The target was the bacterial large ribosomal subunit protein uL23.

Target sequence: MPKAIHPYDVIEHPLVTEKGSYLLAEDKYAFRVARGANKTQIKQAVEKAFNVRVLAVNVMNVRGKQRRWGRRQVLSSDWKKAIVTLAPGDKIELFEGV

Starting nanobody, with both chains numbered sequentially: EVQLVESGGRLVRTGGSLRLSCAASGFTDRIVEMGWFRQAPGKEREVVAAIFIRVPFSWHADFVKGRFTISRDNAKNTVYLQMNSLKPEDTAVYYCAAEARFRTGRGSTSIIYWGQGTQVTVSS

Co-folded model of the target and the binder:
Amino acid sequence: MPKAIHPYDVIEHPLVTEKGSYLLAEDKYAFRVARGANKTQIKQAVEKAFNVRVLAVNVMNVRGKQRRWGRRQVLSSDWKKAIVTLAPGDKIELFEGV
Amino acid sequence: EVQLVESGGRLVRTGGSLRLSCAASGFTDRIVEMGWFRQAPGKEREVVAAIFIRVPFSWHADFVKGRFTISRDNAKNTVYLQMNSLKPEDTAVYYCAAEARFRTGRGSTSIIYWGQGTQVTVSS
């Protein structure tokens, strides 16, 4: 029984380069997602958020990084990464080059 | 069809602030992103900022970073552009745009809708 996660809370943000290049390869996109989300919830959330068809979801846990905070070392929290493969012809992009 | 109504454009002094609003109506459940564009006389229309409606992610053009902020209120189907530290070169007609995406078979089709524009004039 999956935990109750609102569909809009599943995707925290896309993982993109500073230049807005979010396409990794072969219609694949990376997202930071809620730690409690499973592959089915991620697929449904992406399809609903972007009106696209998702063929595959791959999830991984990413260890937090040690960060400097002034003179202190602080480990940031672990987070969940999802790599989502879209059907050919579907894409996720902002208004770039319009 | 999606209808977009911009408001808030006016004359302001250099260094001033202004907030533009864009209210969407119609097939708003199909909208996946909205954005602000601007066009100065004799220049091409250029993107200023954009935001995904159902994911907390936005983008701003380099020429406005630190000065302009796009935001949204999904309950009102409205996006905003907060414009600070305005310069005369920001003078333009500002247009709201929305991308609506429709599923067709194994793919999708997108339609971009435009508002009528709102004039922003920044005086010296």
């Amino acid at each position: 029984m999956p935990k109750a996660i609102h569909p809009y809370d599943v995707i925290e943000h896309p993982l993109v380069t500073e230049k807005g290049s979010y396409l990794l390869a072969e219609d694949k996109y990376a997202f930071r997602v809620a730690r409690g989300a499973n592959k089915t919830q991620i697929k449904q959330a992406v399809e609903k958020a972007f009106n696209v068809r998702v063929l595959a979801v791959n999830v991984m846990n990413v260890r937090g990084k040690q960060r400097r905070w002034g003179r202190r070392q602080v480990l940031s929290s672990d987070w969940k990464k999802a790599i989502v493969t879209l059907a050919p012809g579907d894409k996720i992009e902002l208004f770039e080059g319009v | 069809e999606v209808q977009l109504v911009e408001s808030g454009g006016r004359l302001v002094r250099t260094g001033g602030s202004l907030r533009l609003s864009c209210a969407a109506s119609g097939f708003t459940d199909r909208i996946v992103e909205m954005g602000w564009f601007r066009q100065a006389p004799g220049k091409e229309r250029e993107v200023v900022a954009a935001i995904f409606i159902r994911v907390p992610f936005s983008w701003h053009a380099d020429f406005v970073k630190g000065r302009f902020t796009i935001s949204r209120d999904n309950a009102k189907n409205t996006v905003y552009l907060q414009m600070n530290s305005l310069k005369p070169e920001d003078t333009a007609v500002y247009y709201c745009a929305a991308e609506a995406r429709f599923r067709t078979g194994r793919g999708s089709t997108s339609i971009i809708y435009w508002g009528q524009g709102t004039q922003v004039t920044v005086s010296s």

Every structure and outcome here came from comparing computed models, and none was measured.

Round 1 made four edits to the binder: V32A, E33D, R54K and S108D. The variant was predicted to be a weaker binder than its parent, the starting design, and could not be placed reliably. Shortening Val32 and Glu33 may have loosened their hold on target Phe50, Leu94 and Phe95, while S108D put an acid where serine had hydrogen-bonded to target Asp90.

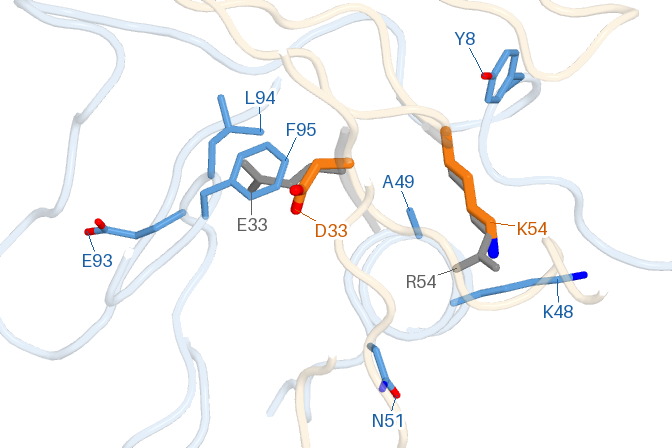
R54K and E33D near target Tyr8, Ala49, Leu94 and Phe95, with old side chains gray, new ones orange and target residues blue. The close-ups each come from a single predicted structure, whose polar contacts are dashed; the text goes by what most predictions agree on, which may be fewer bonds.

Round 2 tried R54K, E99L, R106G and I112T, which strengthened predicted binding and gave the new parent. Leu99 kept the glutamate's contact with target Phe95 and added Glu93, plausibly because leucine suits a site between an aromatic ring and an acid. Lys54 kept target Ala49 but gave up Tyr8, which binder Pro56 and Arg72 picked up. Thr112 still met target Phe95, and Gly106 shed only glancing contacts.

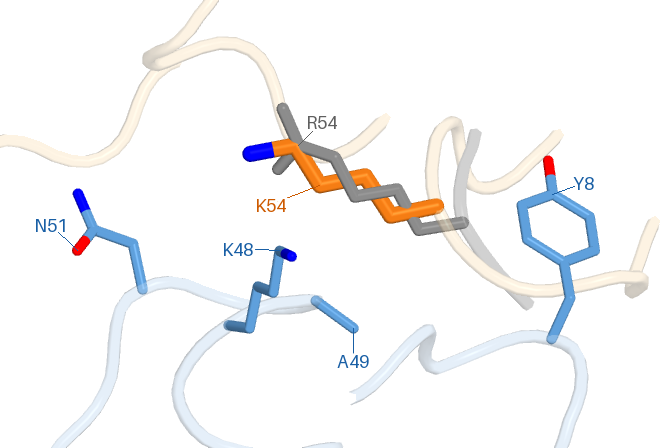
R54K beside target Tyr8, Lys48 and Ala49.

Round 3 brought E33I and K54R, and the prediction was about unchanged, so the parent stayed. Ile33 still touched target Phe95 but lost the hydrogen bond to its backbone and the contact with Leu94. Arg54 added target Lys48, so gains may have offset losses.

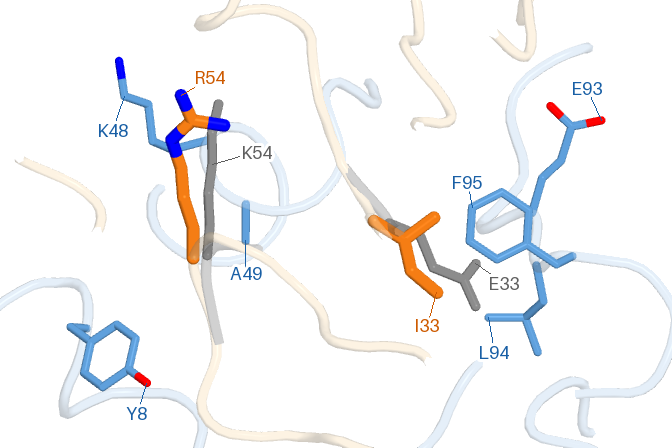
K54R and E33I with target Lys48, Ala49, Leu94 and Phase95.

For round 4, with G35W, V55W, R101Y and T112L, the model returned greatly impaired binding and no dependable arrangement. Binder Arg101 had formed a salt bridge with target Asp90, which tyrosine cannot do. The tryptophans may also have crowded target Phe95, Ile11 and Phe50.

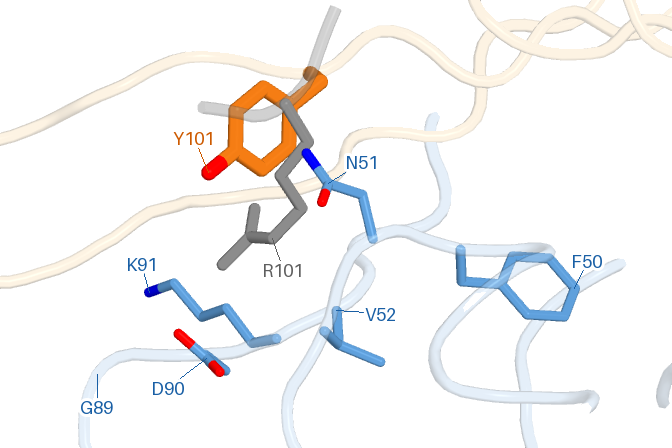
R101Y among target Asn51, Gly89, Asp90 and Lys91.

Round 5 combined V55P, P56I, F57R and R101F, which according to the model sharply decreased binding. No trustworthy complex emerged. Three edits rewrote the CDR2 stretch that had rested on target Tyr8, Ile11, His13 and Pro14, and Phe101 offered no charge to target Asp90.

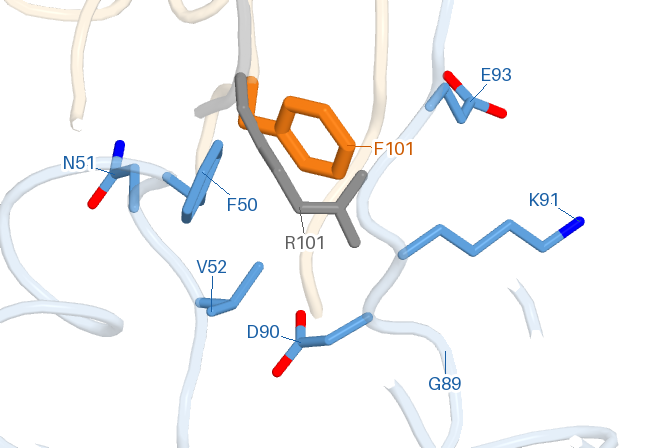
R101F, laid onto the parent's pose, near target Asn51 and Asp90.

Round 6 tested K54I, F57I, R101Y and T112M, and predicted affinity went far down, leaving the binder's placement uncertain. The salt bridge from binder Arg101 was again removed, along with the ring that had lain against target His13 and Pro14. Either loss could have mattered.

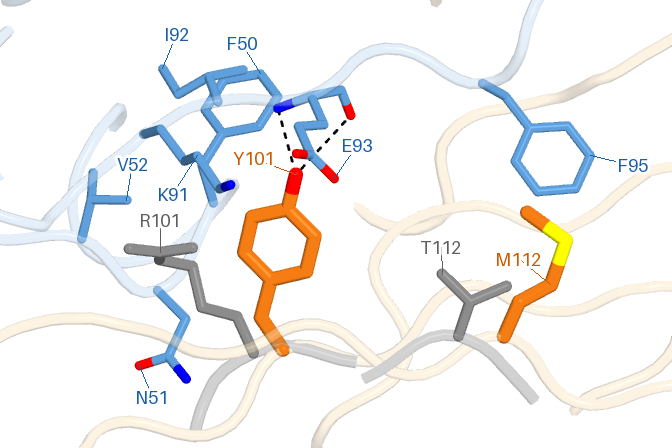
R101Y and T112M with target Asn51, Lys91 and Phe95.

In round 7, the K54W and L99Y variant was modelled as a weaker binder than the parent. Trp54 reached beyond target Ala49 to His6 and Pro7, while Tyr99 kept target Phe95 but lost Glu93. Binder Arg101 also slipped off target Lys91, and the tryptophan's extra reach apparently did not compensate.

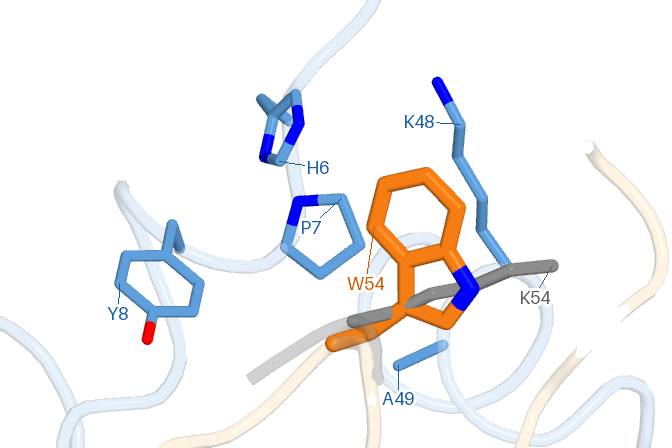
K54W beside target His6, Pro7 and Ala49.

In round 8, E33S and V55S weakened predicted binding. Ser33 hydrogen-bonded to the backbone of target Leu94 but lost Phe95, and Ser55 kept target Phe50 but lost Ile11. Serine probably covered these hydrophobic residues poorly, though binder Arg101 also lost contacts with target Val52 and Gly89.

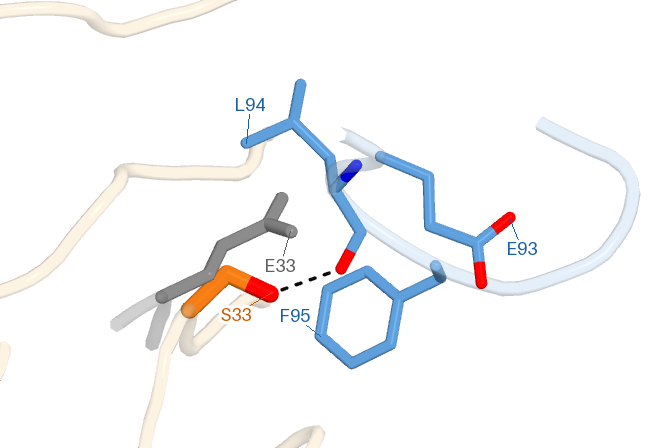
E33S next to target Glu93, Leu94 and Phe95.

Round 9 paired R103S with T112I, and the computed verdict was much weaker binding, with no settled complex. Binder Arg103 had lain against target Asn51 and Val52 and formed a salt bridge with Asp90. Since Ile112 had sat against target Phe95 in the starting design, losing the arginine seemed the likelier cause.

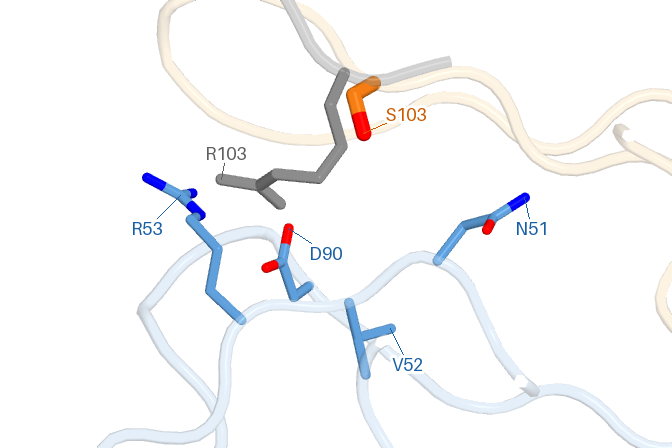
R103S near target Asn51, Val52 and Asp90.

For round 10, with K54I, A97L, R103S and S108G, the model reported severely impaired binding and could not position the binder with confidence. The side chains of Arg103 and Ser108 had both engaged target Asp90, and both were gone. Leucine may also have been too large where binder Ala97 met target Phe95.

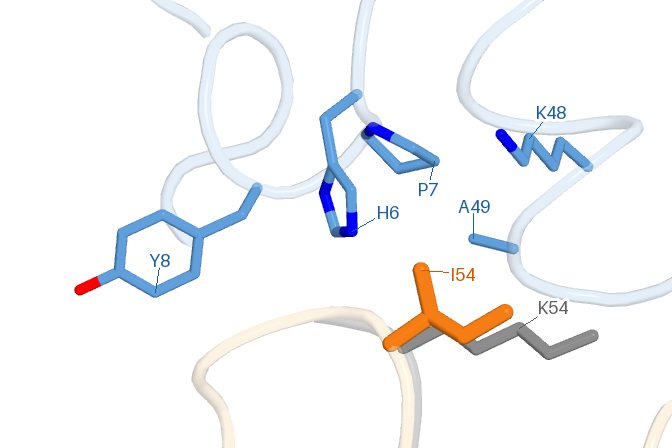
K54I beside target Tyr8, Lys48 and Ala49.

Round 11 introduced F52L, V55L and R101N, which according to the model increased binding, and this became the parent. Asn101 gave up the salt bridge to target Asp90 but hydrogen-bonded to the backbones of Phe50 and Asn51, suggesting that a short amide could serve in place of a charge. Leu52 kept the phenylalanine's contacts with target Pro14, Phe50 and Leu94, and Leu55 added target Ala49. No single edit could be credited.

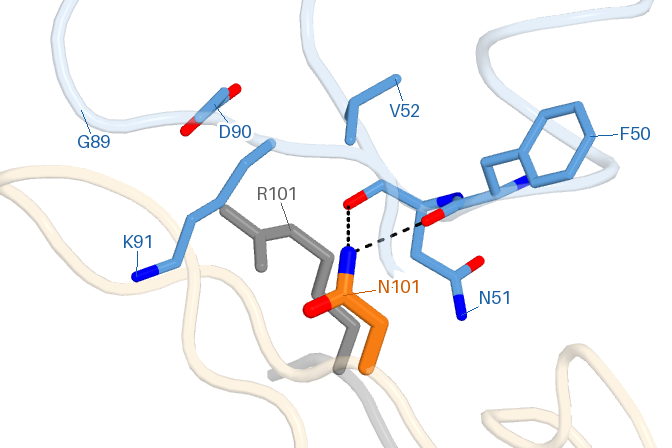
R101N among target Phe50, Asn51 and Asp90.

Round 12 tried G35Y, L55W and S110I, and expected affinity fell steeply, with no reliable binding geometry. Isoleucine could not keep the hydrogen bond from binder Ser110 to target Glu93. The new rings may have lacked room near target Phe95 and Ile11.

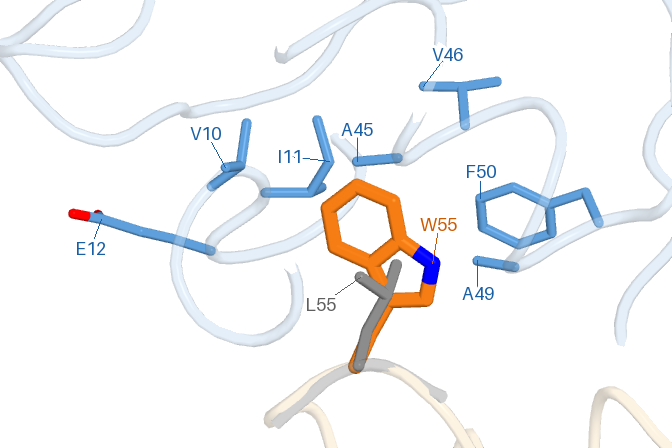
L55W, laid onto the parent's pose, near target Ile11, Ala49 and Phe50.

In round 13, the variant with R30S, N101R, R103S and I111T was predicted to bind more weakly than the parent. Arg101 regained its salt bridge to target Asp90, but Ser103 let go of target Asn51 and Val52, and Ser30 lost a backbone hydrogen bond to that same asparagine. Binder position 111 made no lasting contact either way. The restored bridge apparently could not cover the losses.

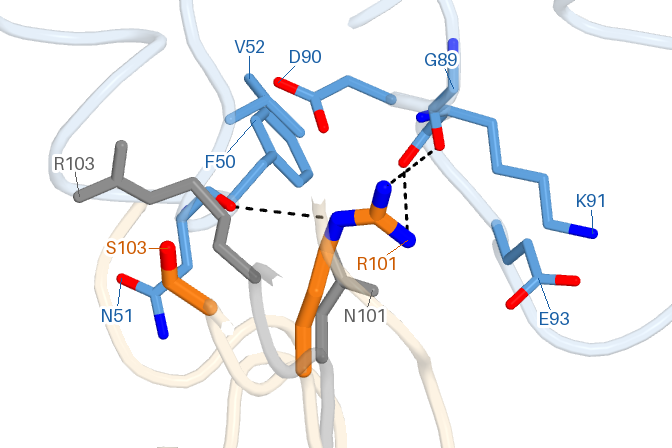
N101R and R103S with target Asn51, Val52 and Asp90.

In round 14, R30Y, F57Y, T104S and I111K left modelled binding about the same, and the parent was kept. Tyr57 rested on target His13 and Pro14 just as phenylalanine had. Tyr30 only grazed target Asn51, losing the backbone hydrogen bond, while binder positions 104 and 111 stayed off the interface.

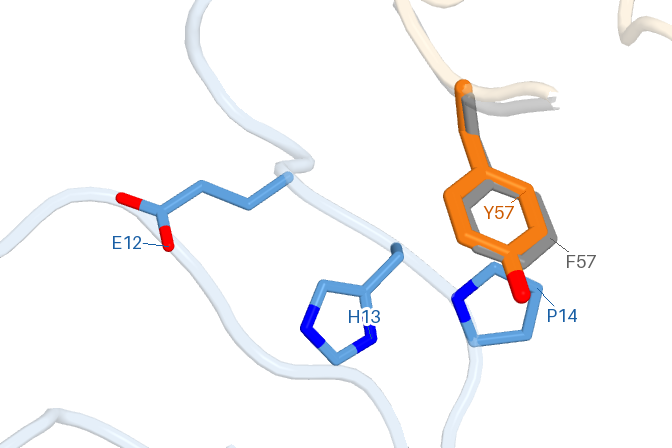
F57Y against target Glu12, His13 and Pro14.

Round 15 made G35W and F57T, and the prediction was far weaker binding, without a credible complex. Binder Gly35 had only brushed target Phe95, perhaps leaving no space for tryptophan. Threonine also removed the ring that had covered target His13 and Pro14.

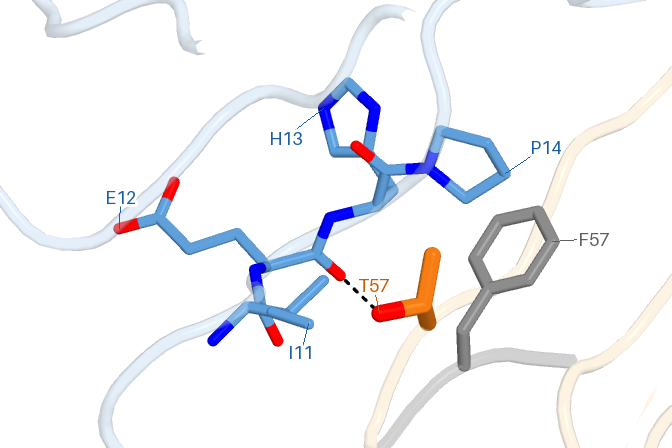
F57T near target Glu12, His13 and Pro14.

For round 16, with D29R and S108A, the model gave impaired binding. Ala108 held on to target Asp90 but lost the serine's hydrogen bonds to the backbones of Gly89 and Lys91. Arg29 lost only a faint contact with target Asn51, which made S108A the more likely cause.

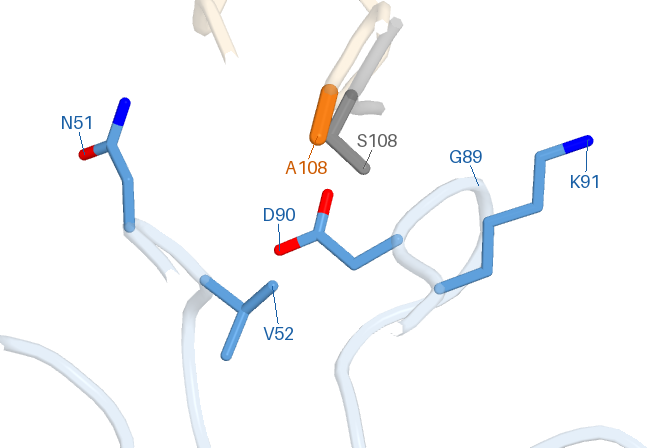
S108A beside target Gly89, Asp90 and Lys91.

Round 17 tested L52F and F57N, which according to the model decreased binding. Phe52 kept target Pro14 and Leu94 but lost Phe50. Asn57 gained a hydrogen bond to the backbone of target Glu12 while losing Pro14, so a polar contact seemed a poor trade for hydrophobic packing here.

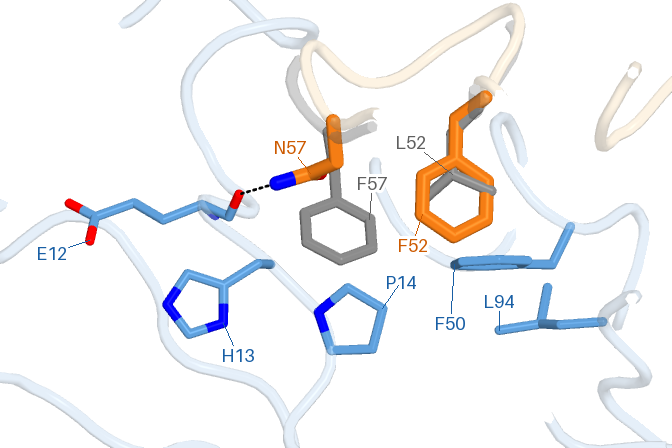
L52F and F57N with target Glu12, Pro14, Phe50 and Leu94.

Round 18 tried L55V and P56V, and predicted affinity went up, making this the parent. Val56 kept the contact with target Tyr8 and added a hydrogen bond between their backbones. Proline has no amide hydrogen to donate, so replacing it plausibly explained the gain. Val55 kept only target Ile11, giving up Ala49 and Phe50.

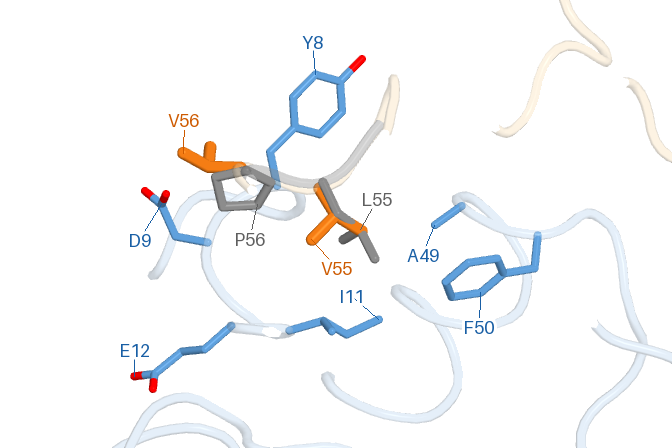
L55V and P56V near target Tyr8, Ile11 and Phe50.

In round 19, the K54W and V55W variant was computed to be a far weaker binder than the parent. Trp54 kept target Tyr8, Lys48 and Ala49, and Trp55 added Ala49 and Phe50 to its target partners. However, binder Val56 lost target Tyr8 altogether and binder Leu52 lost target Phe50, as if the bulky rings had displaced the loop.

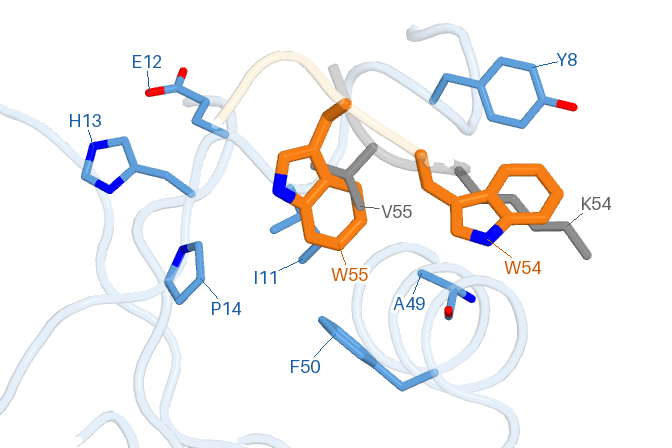
V55W and K54W with target Tyr8, Ile11, Ala49 and Phe50.

The best design was the one from round 18, predicted to bind far better than the start. It carried F52L, R54K, P56V, E99L, R101N, R106G and I112T.

Its sequence: EVQLVESGGRLVRTGGSLRLSCAASGFTDRIVEMGWFRQAPGKEREVVAAILIKVVFSWHADFVKGRFTISRDNAKNTVYLQMNSLKPEDTAVYYCAALANFRTGGGSTSITYWGQGTQVTVSS

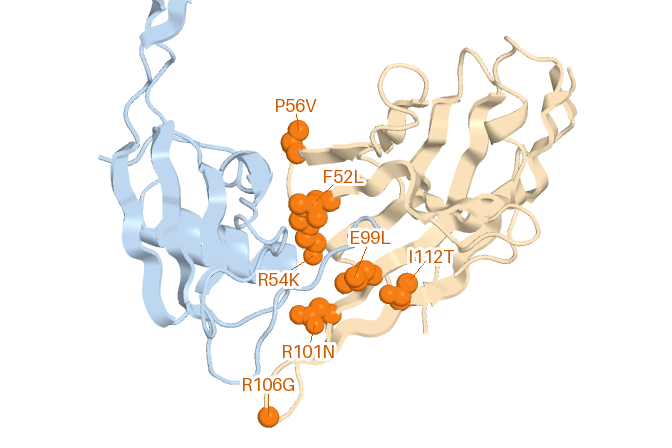
The whole final complex, with the target pale blue, the binder pale orange and side chains that differ from the start as orange spheres.

So what did this target want? Edits always came in groups, so each preference was an inference. Around target Leu94 and Phe95, the predictions favored a largely hydrophobic cradle of binder Phe37, Trp59, Ala97, Leu99 and Thr112, with Glu33 reaching the target backbone. Across target Tyr8, Ile11 and Phe50, they favored moderate aliphatic side chains on the binder: Val32, Leu52, valine or leucine at 55, and Val56 with its backbone free to bond. Binder position 57 did best with phenylalanine or tyrosine over target His13 and Pro14, and position 54 with lysine or arginine.

Along target Asn51 and Gly89 to Glu93, the predictions favored polar partners: binder Asn101 for backbone hydrogen bonds, Arg103 for packing and a salt bridge to target Asp90, and serines at 108 and 110. They ran against binders with large rings at 35 or 101, tryptophan at 54 or 55, a nonaromatic residue at 57, or replacements for Arg103 and Ser108.